Student: The target is a bacterial ACT domain protein: MYKNQIRLTLLTQEGEFSVSGTVFNEDTPKIVEINHFEMDIEPKGRMILFRNNDTPGVIGHVGTTLAKYNINIADFRLGRYGKEALAVILVDDEVSNEVIKELSSIKACLAIKYVVL

The starting nanobody, numbered sequentially along its chain, is: QVQLQESGGGLVQAGGSLRLSCAASAASFSGFLMGWYRQAPGKERAAAAAAYVNGDTYAADSVKGRFTISRDNAKNTVYLQMNSLKPEDTAVYYCAARDLFTDSYAYWGQGTQVTVSS

This is the structural model for those sequences.
């Protein structure tokens, strides 16, 4: 459990939604939860956010696709909730729309976003 | 910021068909669950169908087998094919985009009227 955490939870006809953030060690901001997917990520750098069905082989498929485009993975975090998972993949290289399109075609992919913080 | 523009609504006889389209202006279309919602007179807005970026879809029981959602990720467009229309399908139909990474917001179009006459 994180100190100084701010959490918003909305109840809608479509489900619960929550986002949490905190600052570790007084100076280190962290994203600690997105929609019930707990994680510990410094919000900095090039990130692929990959929401998926949490089926076998999914993360391997992502890694193989990134390798095809010579994109190095610097760090990886996985949060799980129910039958779904959220992968946050920090990369060393710029990610083109072509890469995002190919990743989005992976059968287990529910949503994908590329963010540079 | 996402802007959504519906088209394809109108008046149709019961048993007929309509195809709704929704064009989205979004930098990260692949991050959204795209959907169609409808609001009949005197009722709350309710989900009709939704589509994930991978092509997985969901439909409300009341429209299952009659309505088919599809999305074209290359064109940032989502469609609702409505067949075997009934008078109770009369509603304003809204395109919606839900950001699956913040989940705090849904973006809505202005709506398109579908009227099914008996």
């Amino acid at each position: 459990m994180y100190k100084n955490q701010i959490r918003l939870t909305l109840l809608t006809q479509e489900g619960e939604f929550s986002v949490s953030g905190t600052v570790f060690n007084e100076d280190t901001p962290k994203i600690v939860e997105i929609n019930h997917f707990e994680m510990d990520i410094e919000p900095k750098g090039r990130m692929i956010l990959f929401r998926n069905n949490d089926t076998p082989g999914v993360i391997g498929h992502v890694g193989t696709t990134l390798a095809k485009y010579n994109i190095n993975i610097a760090d990886f975090r996985l949060g799980r909730y129910g039958k779904e998972a959220l992968a946050v993949i920090l990369v060393d290289d710029e990610v083109s729309n072509e890469v995002i399109k190919e990743l989005s075609s992976i059968k287990a992919c529910l949503a994908i976003k590329y963010v540079v913080l | 910021q996402v802007q959504l523009q519906e088209s394809g609504g109108g008046l149709v006889q019961a048993g007929g068909s309509l195809r709704l389209s929704c064009a989205a202006s979004a930098a990260s279309f692949s991050g959204f669950l795209m959907g169609w919602y409808r609001q009949a007179p005197g009722k709350e807005r309710a989900a009709a169908a939704a589509a994930y970026v991978n092509g997985d879809t969901y439909a409300a029981d009341s429209v299952k087998g009659r309505f088919t959602i599809s999305r074209d990720n290359a064109k940032n467009t989502v469609y609702l094919q409505m067949n075997s229309l009934k008078p109770e399908d009369t509603a304003v139909y809204y395109c919606a985009a839900r950001d699956l990474f913040t989940d705090s917001y849904a973006y809505w179009g202005q709506g398109t009227q579908v009227t099914v006459s008996s």

Tutor: Every structure and binding outcome here comes from computation, with nothing measured experimentally.

Student: What does D103L/S104F do in the binder's CDR3?

Tutor: Predicted binding is sharply reduced. Binder Asp103 only grazes target Asn35, and binder Ser104 has no lasting contact. With both hydrophobic, the mutant cannot be placed reliably, so contacts offer no explanation.

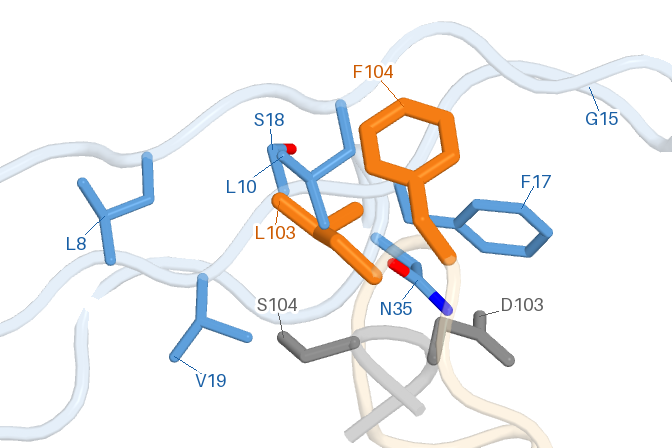
D103L/S104F overlaid on the parent's pose near target Phe17 and Asn35, with old side chains gray, new ones orange and target residues blue. Each close-up shows one of several predicted models, with close polar atoms joined by dashes; the text counts only contacts that most of the models share.

Student: And G31Y/R98D?

Tutor: Predicted affinity is far lower, with no trustworthy pose. Gly31 in CDR1 makes a backbone hydrogen bond with target Ile112, where tyrosine may be too bulky. Arg98 in CDR3 has no steady target contact, but its charge reversal could also matter.

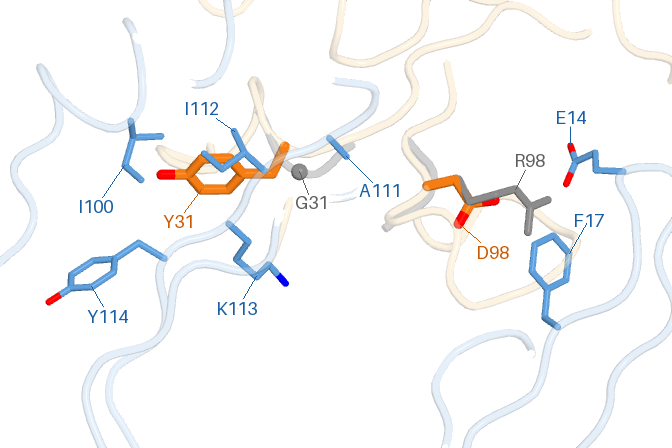
G31Y/R98D overlaid on the parent's pose near target Phe17, Ile112 and Lys113.

Student: How does S30L/F101Y fare?

Tutor: Predicted binding is reduced. Leu30 gives up serine's side-chain hydrogen bond to target Ile112, but nestles against that residue and the helix bearing Ile100, Lys101 and Ser104. Tyr101 hydrogen-bonds to the target backbone at Leu49 and Ala111, yet loses phenylalanine's contacts with Arg51, Leu86 and Ile112. Its hydroxyl may suit this largely hydrophobic patch poorly.

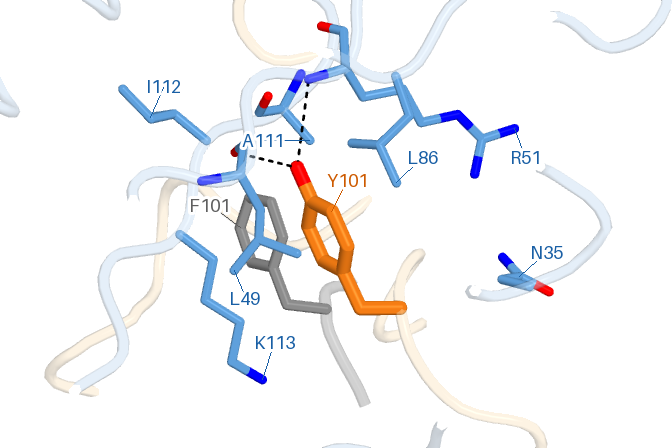
F101Y among target Leu49, Arg51, Leu86 and Ala111.

Student: What about G31L/Y52D?

Tutor: Predicted affinity falls steeply, and the pose is uncertain. Leucine might crowd the backbone pairing with target Ile112, while aspartate replaces the CDR2 ring resting against target Leu110 with a charge. Either could be responsible.

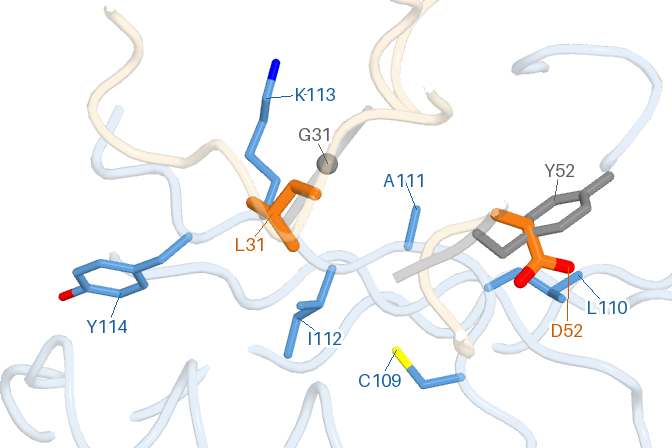
G31L/Y52D overlaid on the parent's pose near target Leu110 and Ile112.

Student: What happens with S30N/F101I?

Tutor: Predicted binding is improved, and this mutant becomes the parent. Asn30 keeps the backbone bond to target Ile112 and reaches target Ser104. Ile101 retains target Leu49, Ala111 and Lys113 but loses Arg51, Leu86 and Ile112, so the contacts do not readily explain the gain.

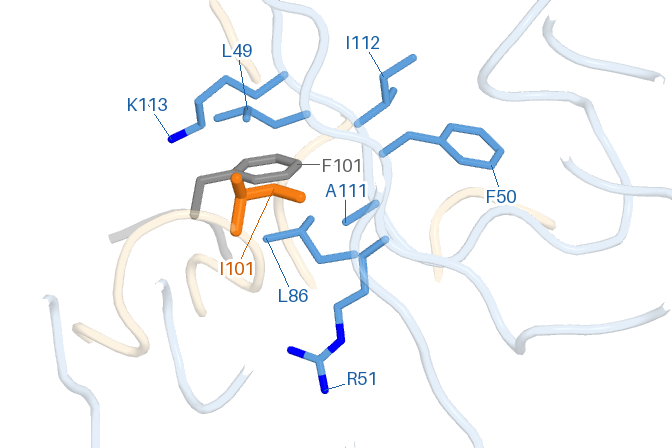
F101I beside target Leu49, Ala111 and Lys113.

Student: And S28Y/N54Q?

Tutor: Predicted affinity is much lower, without a dependable pose. In the parent, Ser28 touches target Lys113, and Asn54 in CDR2 hydrogen-bonds to the target's loop backbone at Lys107 and Cys109. Longer glutamine could overshoot those partners, or tyrosine could crowd CDR1.

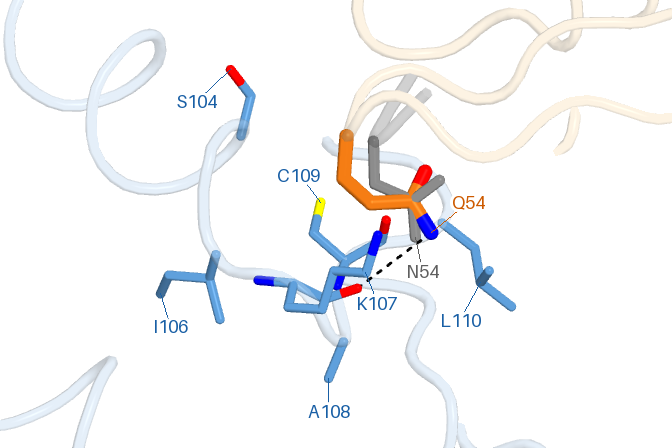
N54Q by target Lys107 and Cys109.

Student: What comes of N30I/R98Y?

Tutor: A large drop in predicted binding, with no reliable placement. Isoleucine branches near the backbone, which might disturb the fit Asn30 has at target Ser104 and Ile112. Arg98 lacks a steady target contact but could support its own loop.

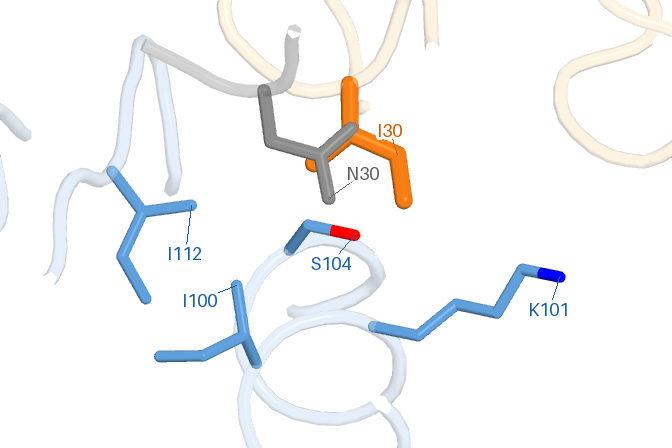
N30I near target Ser104 and Ile112.

Student: How about D103N/S104T?

Tutor: Predicted binding is greatly reduced. Asn103 merely brushes target Asn35 and Arg51, Thr104 loses serine's faint touch on Asn35, and binder Leu100 loses its backbone hydrogen bond to Asn35. These peripheral CDR3 residues may help position the loop.

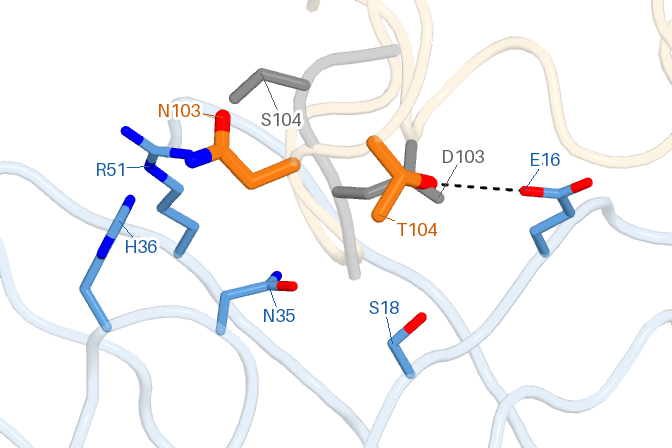
D103N/S104T near target Asn35 and Arg51, with the parent overlaid on the mutant's pose.

Student: And I101M/S104N?

Tutor: Predicted affinity is lower. Met101 keeps isoleucine's partners, adds target Ile112 and makes a backbone bond to target Asn35. However, Asn104 has no lasting contact, and binder Asp99 loses its salt bridge to target Lys113, which may outweigh the extra packing.

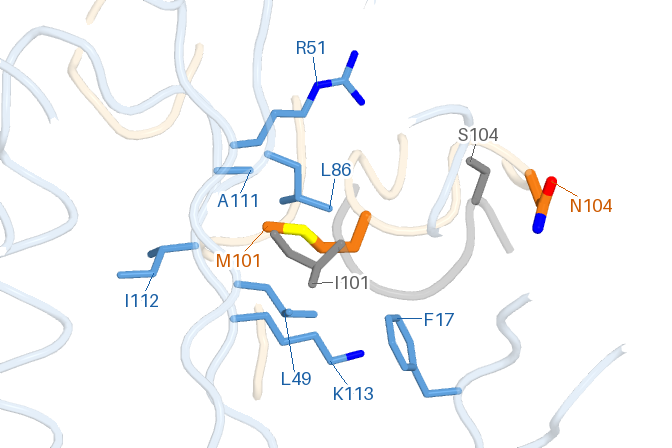
I101M/S104N with target Leu49, Ile112 and Lys113.

Student: What does N30L/G31A do?

Tutor: It improves predicted binding, and both substitutions carry forward. Leu30 extends asparagine's contact with target Ser104 to Ile100, Lys101 and Ile112, while Ala31's methyl meets target Lys113. Both keep their backbone bonds to Ile112, so they plausibly add nonpolar contact without disturbing that pairing.

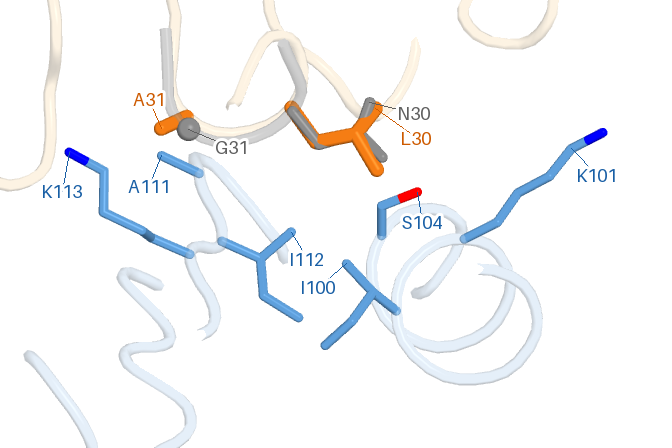
N30L/G31A against target Ile100, Lys101, Ser104, Ile112 and Lys113.

Student: What about Y58T/I101F?

Tutor: Predicted affinity is higher, making this the parent. The restored Phe101 regains target Arg51, Leu86 and Ile112, suggesting that a ring fills this patch better than isoleucine. Binder Val53 gains a backbone bond to target Leu110, though Asn54 loses a hydrogen bond to target Cys109. Neither tyrosine nor threonine at 58 steadily touches the target, but an indirect contribution remains possible.

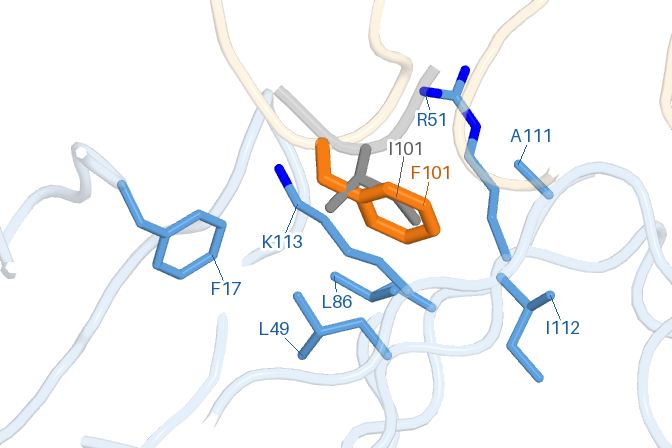
I101F among target Leu49, Arg51, Leu86 and Ile112.

Student: And L30M/L100I?

Tutor: Predicted binding is strongly reduced, though the contacts do not show why. Met30 keeps leucine's partners on the target, Lys101, Ser104 and Ile112. Binder Ile100 likewise still lies against target Arg51 and Ala111, with its backbone bonds to Asn35 and Arg51 intact.

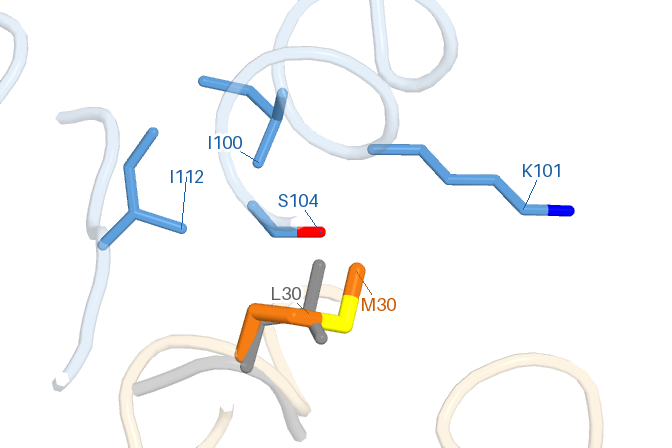
L30M beside target Lys101, Ser104 and Ile112.

Student: How does Y52L/T102S turn out?

Tutor: Predicted affinity is far lower, and the binder shifts. Leu52 still touches target Leu110, but Ser102 trades threonine's contact with target Phe17 for a backbone bond to Arg51. The Asp99 salt bridge and the backbone bonds from Val53 to target Leu110 and Leu100 to target Asn35 disappear. Binder Arg98 also approaches the like-charged Arg51. The larger original side chains may steady the pose.

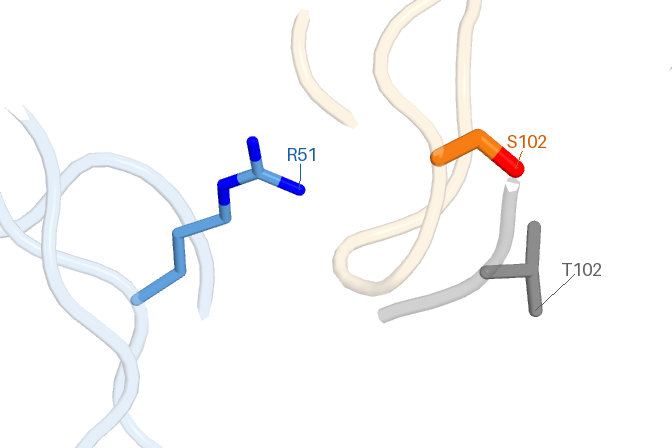
T102S near target Arg51, with the parent overlaid on the mutant's pose.

Student: What about L30I/A31G?

Tutor: Predicted binding drops markedly. Ile30 exchanges target Lys101 for Ile100, while Gly31 loses alanine's backbone bond to target Ile112 and its contact with Lys113. Glycine makes that bond in the starting design, so the combination may be what loosens CDR1.

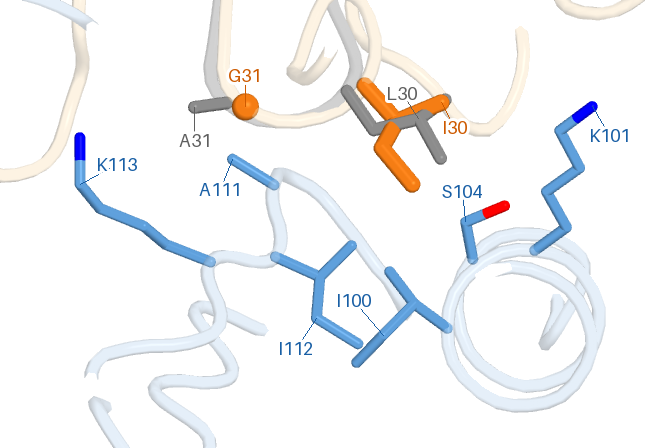
L30I/A31G with target Ile100, Ser104, Ile112 and Lys113.

Student: And L30I/V53A?

Tutor: Predicted affinity is much lower. Ile30 again swaps target Lys101 for Ile100. Ala53 keeps the backbone bond to target Leu110 but loses valine's packing against Ser104, Leu110 and Ala111, probably leaving a gap.

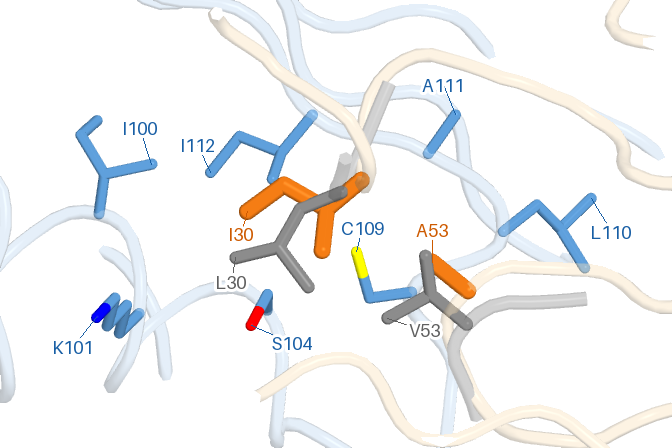
L30I/V53A near target Ser104, Leu110 and Ala111.

Student: What happens with L30F/V53P?

Tutor: Predicted binding is heavily reduced, and no credible pose emerges. Proline lacks the amide hydrogen that Val53 may use in pairing with target Leu110, and phenylalanine could be too large for Leu30's place beside the target helix.

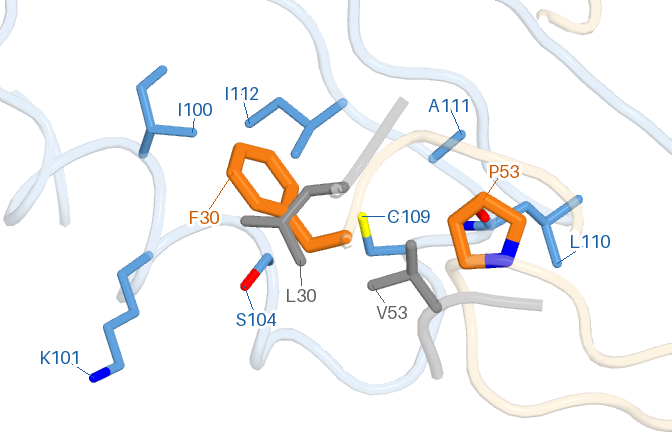
L30F/V53P overlaid on the parent's pose near target Ser104, Leu110 and Ile112.

Student: Which design is best overall?

Tutor: The Y58T/I101F mutant, which differs from the start by S30L/G31A/Y58T. Its predicted affinity is far higher than the starting design's, and its interface is modelled with confidence.

Its sequence is: QVQLQESGGGLVQAGGSLRLSCAASAASFLAFLMGWYRQAPGKERAAAAAAYVNGDTTAADSVKGRFTISRDNAKNTVYLQMNSLKPEDTAVYYCAARDLFTDSYAYWGQGTQVTVSS

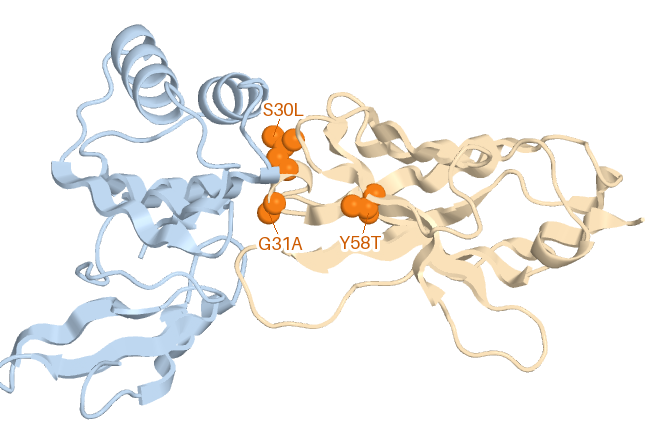
The final complex, with the target pale blue, the binder pale orange and side chains that differ from the start as orange spheres.

Student: What does this target want from a binder?

Tutor: The predictions favor backbone pairing with the target's strand, from binder positions 30 and 31 to Ile112 and from 53 to Leu110, surrounded by well-fitted nonpolar side chains. That means leucine at 30 against the helix, small alanine at 31, tyrosine at 52 against Leu110 and valine at 53. In CDR3, they favor Leu100 by target Arg51 and Ala111, Phe101 in the patch around Leu49 and Leu86, and Thr102 against Phe17.

Polar residues complete the modelled interface: binder Ser28 hydrogen-bonds to target Glu14, Asn54 bonds to the backbone at Lys107 and Cys109, and Asp99 and Asp103 form salt bridges with Lys113 and Arg7.

The predictions disfavor bulk at binder position 31, isoleucine at 30, alanine or proline at 53, and replacing Arg98, Asp103 or Ser104. Since every mutant pairs substitutions, these preferences for individual positions remain inferences.